The target was a flavodoxin from Roseobacteraceae.

Target sequence: MTTLVTCYSLTGHTDTVENSIADRLGAKTEPIVERTARAGLLGSSVGAVNALLGRKSAIAAPLRDPSDFDLVILGTPVWAGAPAPAVNAYIDRHRDALDRVAFFCTQGKFGAAGALSRMGRRLGHPPLATLVVNEDEIEDSALDEKIEAFLSDLRDAGDRA

Starting minibinder sequence: STEAVEKREEEMRAKLIAMLTEYAKLFDELMEVKETDPELAKELEKQMKEIKKQYKKDMKEYDKMMTKYWKRWKKENQ

Folding the sequences together gives this model.
């Protein structure tokens, strides 16, 4: 089984979780890259509105084609209870390659359920497993425990008869 | 009903968007005047604080609703 872990990350929190998952699985990674950089406080406010509206942003074509992988693990920061617009664009662009998918997200304190729900509904089916990481957990041993539970859920989803 | 649930979600989402939009507008106004009109800056900061309070309250309520929808949707679509 080949696995791709891919995410959008503005401040690096989601990238850290991506790398931790990939290291444990021996998976390939690739960032979701927006064509236009976000800047300052105005960019943050606009991003939150666009995320709640379900809008997408322009993204670069990935160097790794998700259709080449048996499993895609897709990550997003939670912006106002929604996934980042770049992640919406990734789902729309690569829907046919996301039959076997898992989600992860990074949040401040809440909003993950909204983000995960929007990702699943946009994709048209639920993920095999989900991981929610609070930003204050990223430099803590709690992250390791959450990732191990997530990987156990993924194995169980694959093994069910 | 499914239609009533979707309408409620849209209404809550619209309120959140309106608050974020007003907050951003007030921030821009504050940046224009903060060095030249301290009384107006104080008033703008007061308005922003009130919006932030209401946004946090409404966002927690929205998160509770979306948690229920997420659990239900997963069950119905597995």
């Amino acid at each position: 089984m080949t696995t791709l872990v891919t995410c959008y990350s503005l401040t690096g929190h989601t990238d850290t979780v991506e790398n931790s998952i990939a290291d444990r699985l021996g998976a390939k990674t690739e960032p979701i890259v927006e064509r236009t950089a976000r800047a300052g406080l105005l960019g943050s406010s606009v991003g939150a509105v666009n995320a709640l509206l379900g809008r997408k942003s322009a993204i670069a074509a990935p160097l790794r084609d998700p259709s080449d992988f048996d499993l895609v693990i897709l990550g997003t920061p939670v912006w106002a209870g929604a996934p980042a617009p770049a992640v919406n664009a990734y789902i729309d662009r690569h829907r046919d390659a996301l039959d076997r998918v898992a989600f992860f997200c990074t949040q401040g304190k809440f909003g993950a359920a909204g983000a995960l729900s929007r990702m699943g509904r946009r994709l048209g089916h639920p993920p095999l497993a989900t991981l929610v990481v609070n930003e204050d957990e990223i430099e803590d041993s709690a992250l390791d425990e959450k990732i191990e539970a997530f990987l156990s859920d993924l194995r169980d989803a694959g093994d069910r008869a | 009903s499914t239609e009533a649930v979707e309408k409620r979600e849209e209404e809550m989402r619209a309120k959140l968007i309106a608050m974020l939009t007003e907050y951003a507008k007030l921030f821009d106004e504050l940046m224009e005047v903060k060095e030249t009109d301290p009384e107006l800056a104080k008033e703008l900061e007061k308005q922003m604080k009130e919006i932030k309070k209401q946004y946090k309250k409404d966002m927690k309520e929205y998160d509770k609703m979306m948690t229920k929808y997420w659990k239900r949707w997963k069950k119905e679509n597995q």

Every structure and outcome here is a computed prediction about the interface, not a laboratory measurement.

## Candidate 1: Arg13His

Of the starting design and its Arg13His variant, the better predicted binder was the variant, by far. Arg13, in the binder's first helix, had rested against target Leu52 with its positive charge close to target Arg118. Histidine instead lay against Arg118 and hydrogen-bonded to it and to the backbone of target Ala80. Binder Glu9 also gained a salt bridge to target Arg121, although some hydrophobic packing along the helix was lost.

Trading charge repulsion for hydrogen bonds probably explained the gain. This variant became the parent, the best design so far and the base for new substitutions.

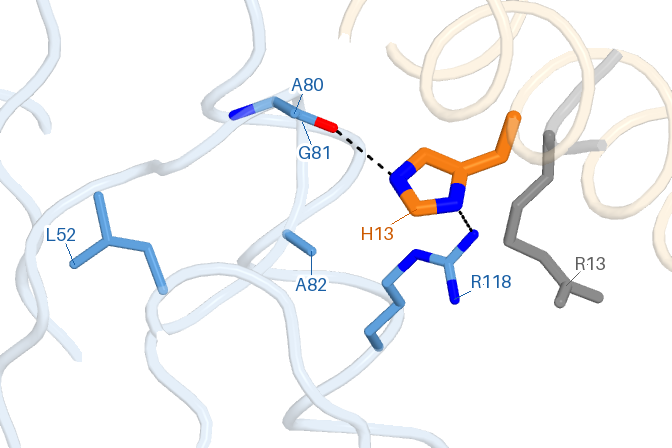
Arg13His, with the old side chain in gray, the new one in orange, and target residues including Leu52, Ala80 and Arg118 in blue. Each close-up shows one of several predicted models, with close polar atoms joined by dashes; the description keeps to bonds found in a majority of the models.

## Candidate 2: Glu9Met

Glu9Met was predicted to make the binder much looser than the parent. Glutamate had formed salt bridges with target Arg118 and Arg121, whereas uncharged methionine found no lasting partner. Farther along, binder Asp28 lost contacts with target Ser44 and Val46. This parent seemed to rely on the charge pairing to seat its first helix, and Glu9 stayed.

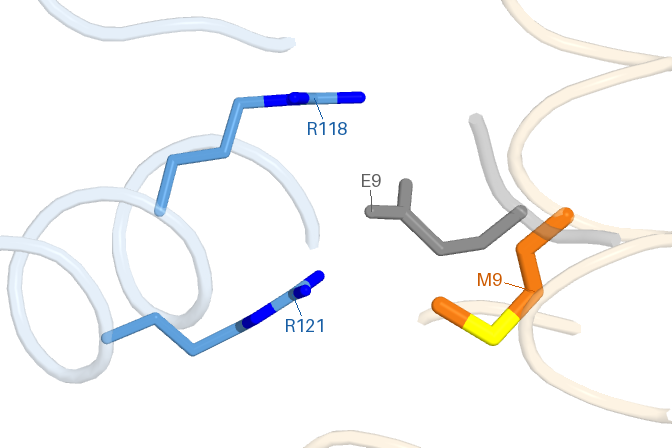
Glu9Met with target Arg118 and Arg121.

## Candidate 3: Glu9Lys

Glu9Lys registered as a large predicted regression from the parent and was dropped. The variant could not be placed reliably on the target, leaving no new contacts to inspect. Repulsion was a plausible cause, since a positive side chain replaced the acid facing target Arg118 and Arg121.

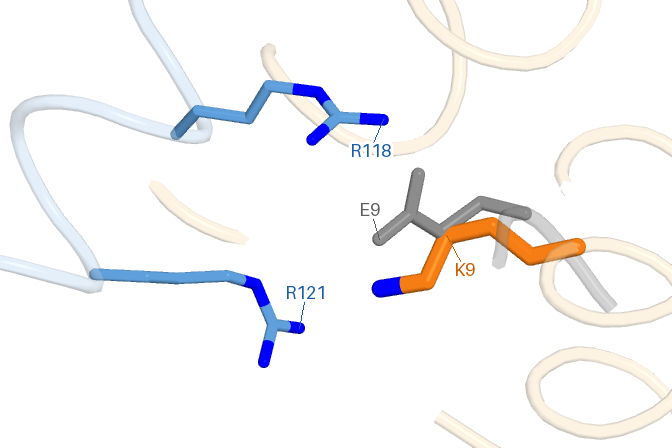
Glu9Lys with target Arg118 and Arg121.

## Candidate 4: Thr2Asp/Thr67Ile

The Thr2Asp/Thr67Ile variant's predicted affinity stayed about level with the parent's. Binder position 2 made no consistent contact with either side chain. On the second helix, isoleucine settled against target Ala113, which threonine had only grazed, but this brought no evident benefit. Neither substitution was kept.

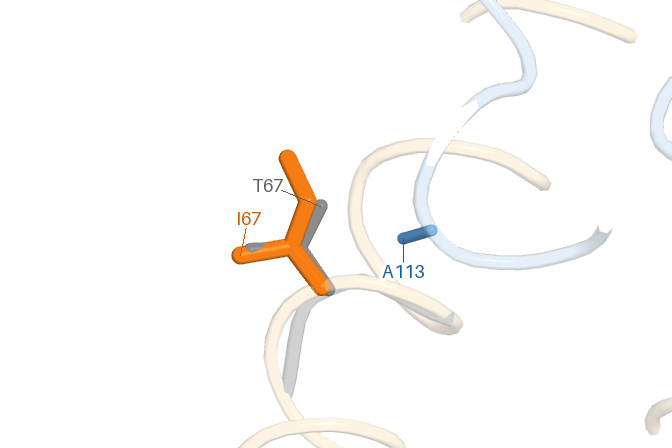
Thr67Ile with target Ala113.

## Candidate 5: Leu20Val

After Leu20Val, the modelled interface was about as stable as before. Leucine had brushed target Val49, Leu53 and Ala80, and valine packed against Val49 and Leu53. Either hydrophobic side chain seemed acceptable at this nonpolar patch, and the parent kept leucine.

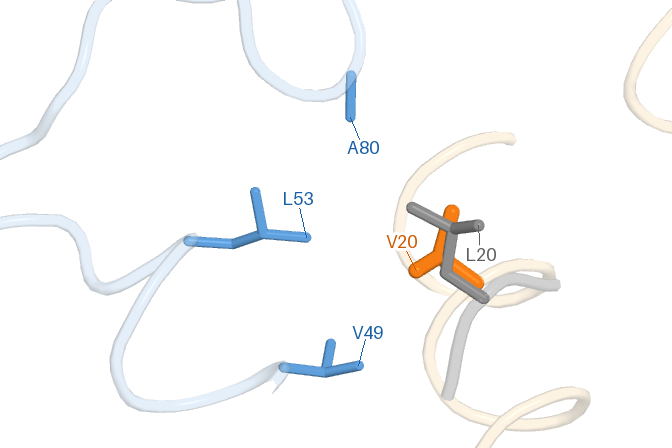
Leu20Val with target Val49, Leu53 and Ala80.

## Candidate 6: Glu9Met/Thr21Leu/Lys74Leu

Glu9Met/Thr21Leu/Lys74Leu appeared to impair predicted binding severely. Binder Met9 offered nothing in place of the salt bridges to target Arg118 and Arg121. Binder Leu21 packed against target Val49, while binder Leu74 only skimmed target Pro126 and Pro127. The first helix also gained contact with target Leu52 and lost packing on target Ser45 and Val46.

Given candidate 2, Glu9Met was the likeliest cause. The parent was unchanged.

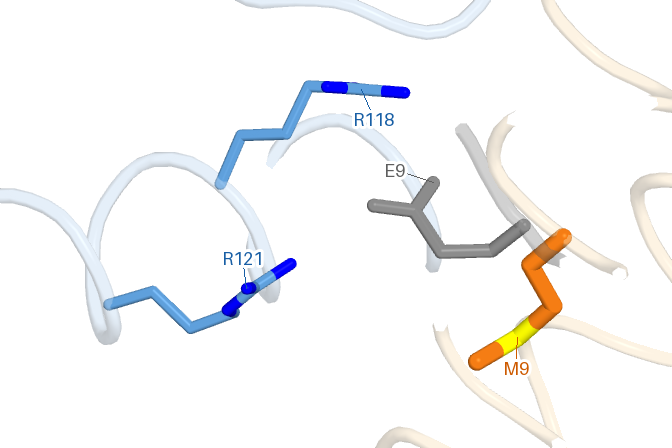
Glu9Met in this candidate, with target Arg118 and Arg121.

## Candidate 7: Glu10Gln/Lys25Leu

Between the parent and the Glu10Gln/Lys25Leu variant, the parent was predicted to bind far better, and it was retained. Neutral glutamine gave up binder Glu10's salt bridge to target Arg118, and binder His13 stopped packing against that arginine. At binder position 25, only a faint touch on target Val46 disappeared. The lost charge was the more plausible explanation, though neither substitution was tested alone.

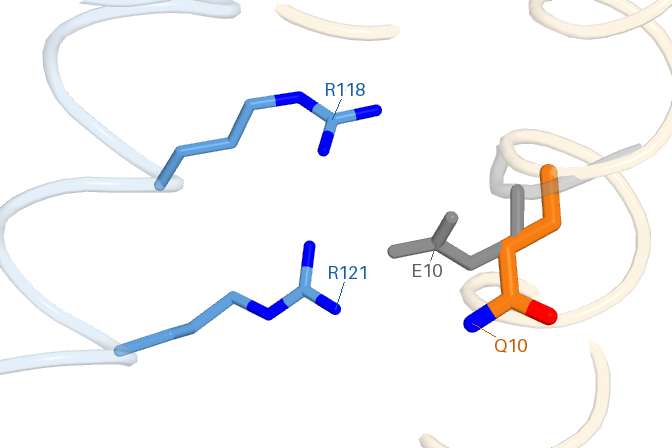
Glu10Gln with target Arg118 and Arg121.

## Candidate 8: Thr2Asp/Thr21Leu

Thr2Asp/Thr21Leu was predicted to make the binder tighter than the parent. Binder Thr21 had hardly reached target Val46 and Val49, but the larger, nonpolar leucine sat against Val49. Binder Asp2 found no regular partner, and binder Tyr69 lost its packing on target Ser117.

Better hydrophobic contact was a reasonable explanation, although the pair could only be judged together. Both substitutions entered the parent.

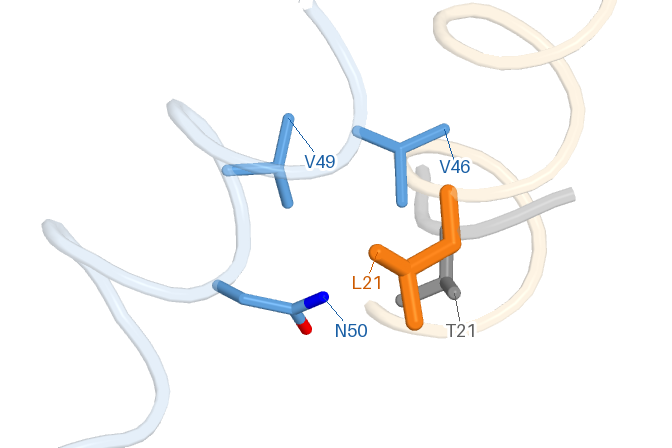
Thr21Leu with target Val46, Val49 and Asn50.

## Candidate 9: Glu9Met/Met12Glu/Leu16Phe

Glu9Met/Met12Glu/Leu16Phe came out as a predicted improvement and became the new parent. The salt bridges from binder position 9 were lost again, but this time methionine lay against target Arg118 and made a backbone hydrogen bond with it. Binder Phe16 reached target Ala80, where leucine had made no lasting contact, while binder position 12 remained unengaged. Binder His13, Lys56 and Met59 gained packing on target Ala80, Phe110 and Gly81, respectively.

The effect of Glu9Met therefore seemed to depend on its surroundings. Broader packing may have compensated for the lost bridges, and Glu12 preserved the helix's net charge, but no single substitution could be credited.

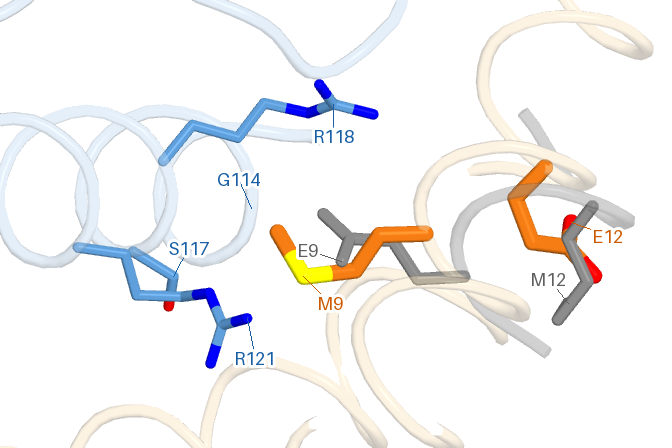
Glu9Met/Met12Glu with target Gly114, Ser117, Arg118 and Arg121.

## Candidate 10: Ile17Val/Thr67Ile

With Ile17Val/Thr67Ile, computed affinity remained close to the parent's. The shorter valine kept only a light touch on target Leu53, while binder Ile67 again met target Ala113. Neither small change in packing seemed to matter much, and the parent stood.

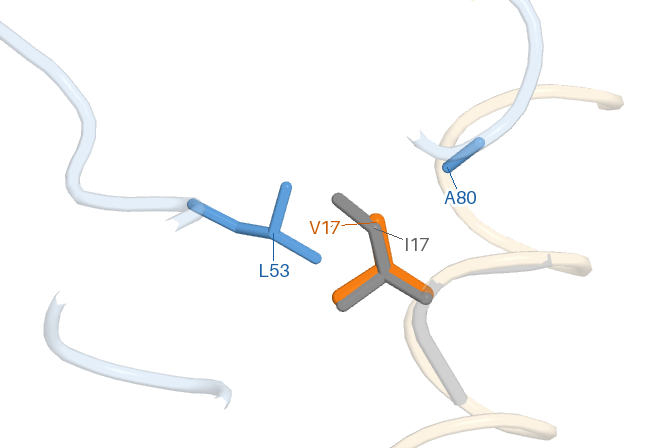
Ile17Val with target Leu53 and Ala80.

## Candidate 11: Lys25Arg/Lys74Leu/Glu76Asp

The interface after Lys25Arg/Lys74Leu/Glu76Asp was predicted to be roughly as stable as the parent's. Arginine grazed target Val46 as lysine had, and binder position 76 stayed out of steady contact. Leucine rested on target Pro126, presumably doing the same job as lysine's hydrocarbon stem. None of the substitutions was carried forward.

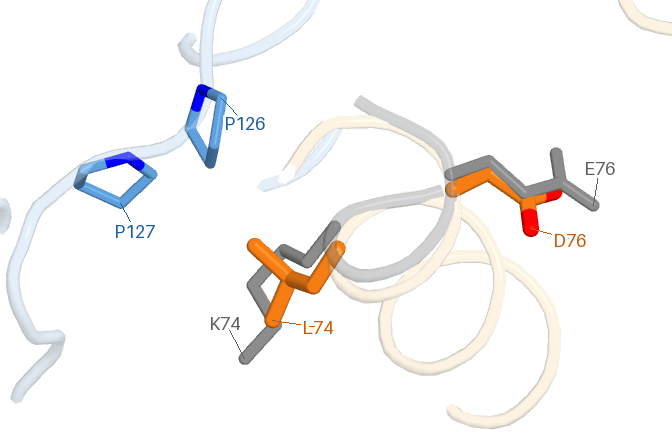
Lys74Leu/Glu76Asp with target Pro126 and Pro127.

## Candidate 12: Glu3Ala/Glu35Asp

Glu3Ala/Glu35Asp appeared to have essentially no effect on predicted binding and was not kept. Binder position 3, early in the first helix, and position 35, in the loop, had no persistent target contact before or after.

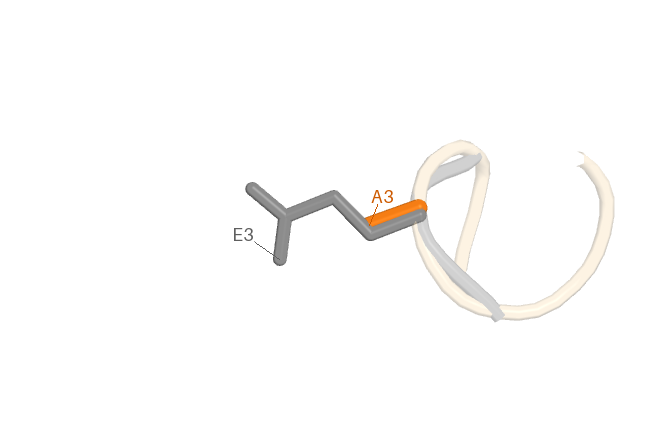
Glu3Ala, with no target residue near enough to show.

## Candidate 13: His13Leu

Of the parent and the His13Leu variant, the better predicted binder was the parent. Leucine preserved the packing on target Ala80 and Arg118, but its side chain could not hydrogen-bond to the Ala80 backbone. Binder Lys56 also slipped off target Phe110. This suggested that the site rewarded a polar bond as well as bulk, and histidine stayed.

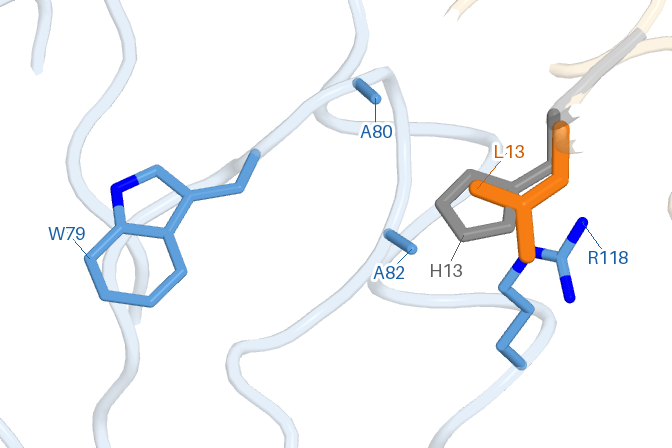
His13Leu with target Trp79, Ala80, Ala82 and Arg118.

## Candidate 14: Glu6Asp/Met59Glu

Glu6Asp/Met59Glu was expected to make a much looser binder and was discarded. No dependable bound arrangement emerged. In the parent, Glu6 had formed a salt bridge with target Arg121, and Met59 had nestled among target Ala80, Gly81, Phe110 and Gly111. The shorter acid may have fallen short of the arginine, or a charge may have been costly in methionine's largely nonpolar site. The two effects could not be separated.

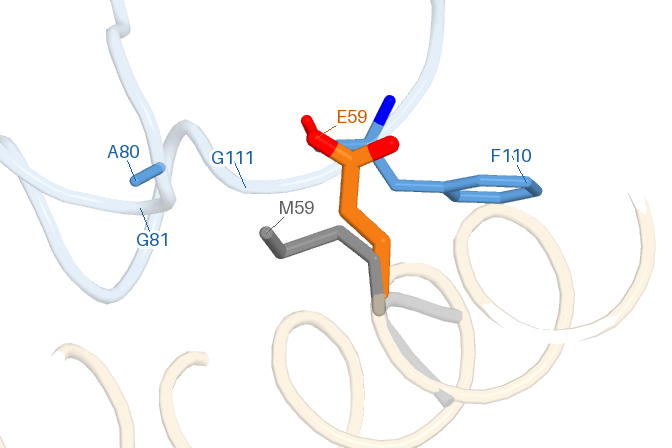
Met59Glu, overlaid on the parent's pose, with target Ala80, Gly81, Phe110 and Gly111.

## Candidate 15: His13Met/Lys25Tyr/Trp73His

His13Met/Lys25Tyr/Trp73His marked a steep predicted regression, leaving the parent in place. Again, the binder's position on the target was uncertain. Methionine could not reproduce histidine's hydrogen bond to target Ala80, and a smaller ring would probably cover less of target Gly120, Arg121, His125 and Pro126 than binder Trp73 had. Binder Lys25 had only brushed target Val46, but the blame could not be pinned on any one substitution.

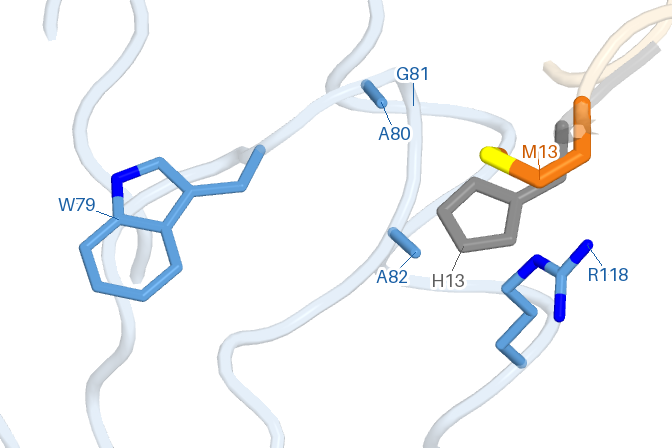
His13Met, overlaid on the parent's pose, with target residues including Trp79, Ala80 and Arg118.

## Candidate 16: Lys25Arg/Thr67Ile

The Lys25Arg/Thr67Ile variant's predicted affinity held about level with the parent's. Binder Arg25 scarcely reached target Val46, binder Ile67 leaned on target Ala113, and binder Lys56 lost its packing on target Phe110. As in earlier combinations, both substitutions seemed tolerated, and neither was adopted.

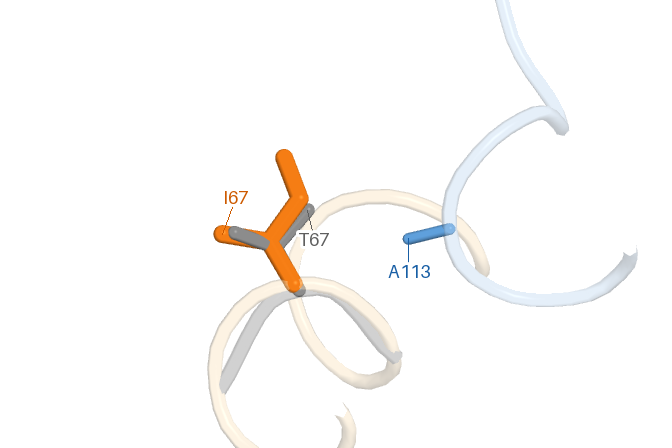
Thr67Ile in this candidate, with target Ala113.

## What this target wants

The best design was candidate 9, carrying Thr2Asp/Glu9Met/Met12Glu/Arg13His/Leu16Phe/Thr21Leu. It was predicted to bind far better than the starting design, with a confidently modelled interface.

Final sequence: SDEAVEKRMEEEHAKFIAMLLEYAKLFDELMEVKETDPELAKELEKQMKEIKKQYKKDMKEYDKMMTKYWKRWKKENQ

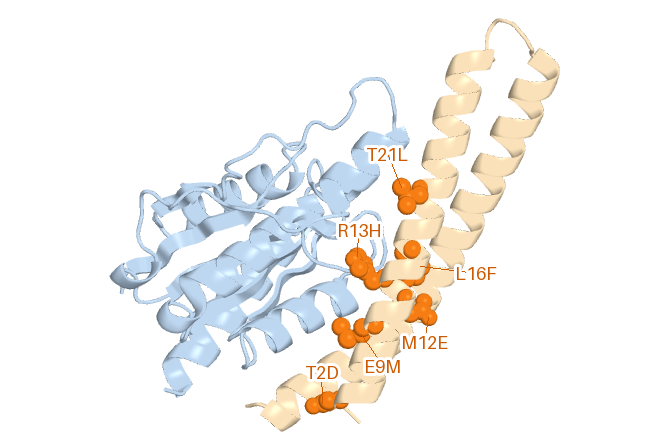
The final complex, with the target in pale blue, the binder in pale orange, and side chains changed from the start as orange spheres.

On the binder's first helix, the predictions favor histidine at position 13, where it can pack against target Arg118 and hydrogen-bond to the Ala80 backbone. They also favor keeping glutamates at 6 and 10 near the target's arginines, though that evidence came from paired substitutions. Position 9 suits glutamate, and methionine succeeded only alongside Glu12 and Phe16. Hydrophobic side chains at 16, 17 and 21 cover target Ala80, Leu53 and Val49, while binder Asp28 hydrogen-bonds to the backbone of target Ser45 and Val46.

On the second helix, the favored design keeps nonpolar Met59 by target Phe110, Asp63 bonded to the backbone of target Gly111 and Ala113, and Met66 against target Ala113 and Gly114. Its aromatic Tyr69, Trp70 and Trp73 spread over the target surface between Leu116 and Pro127. None of these was tested individually.

The predictions argue against positive charge at binder positions 9 and 13, a purely nonpolar side chain at 13 and, less certainly, a charge at 59 or a smaller ring at 73. Conservative substitutions at the margins of the interface offer little predicted gain.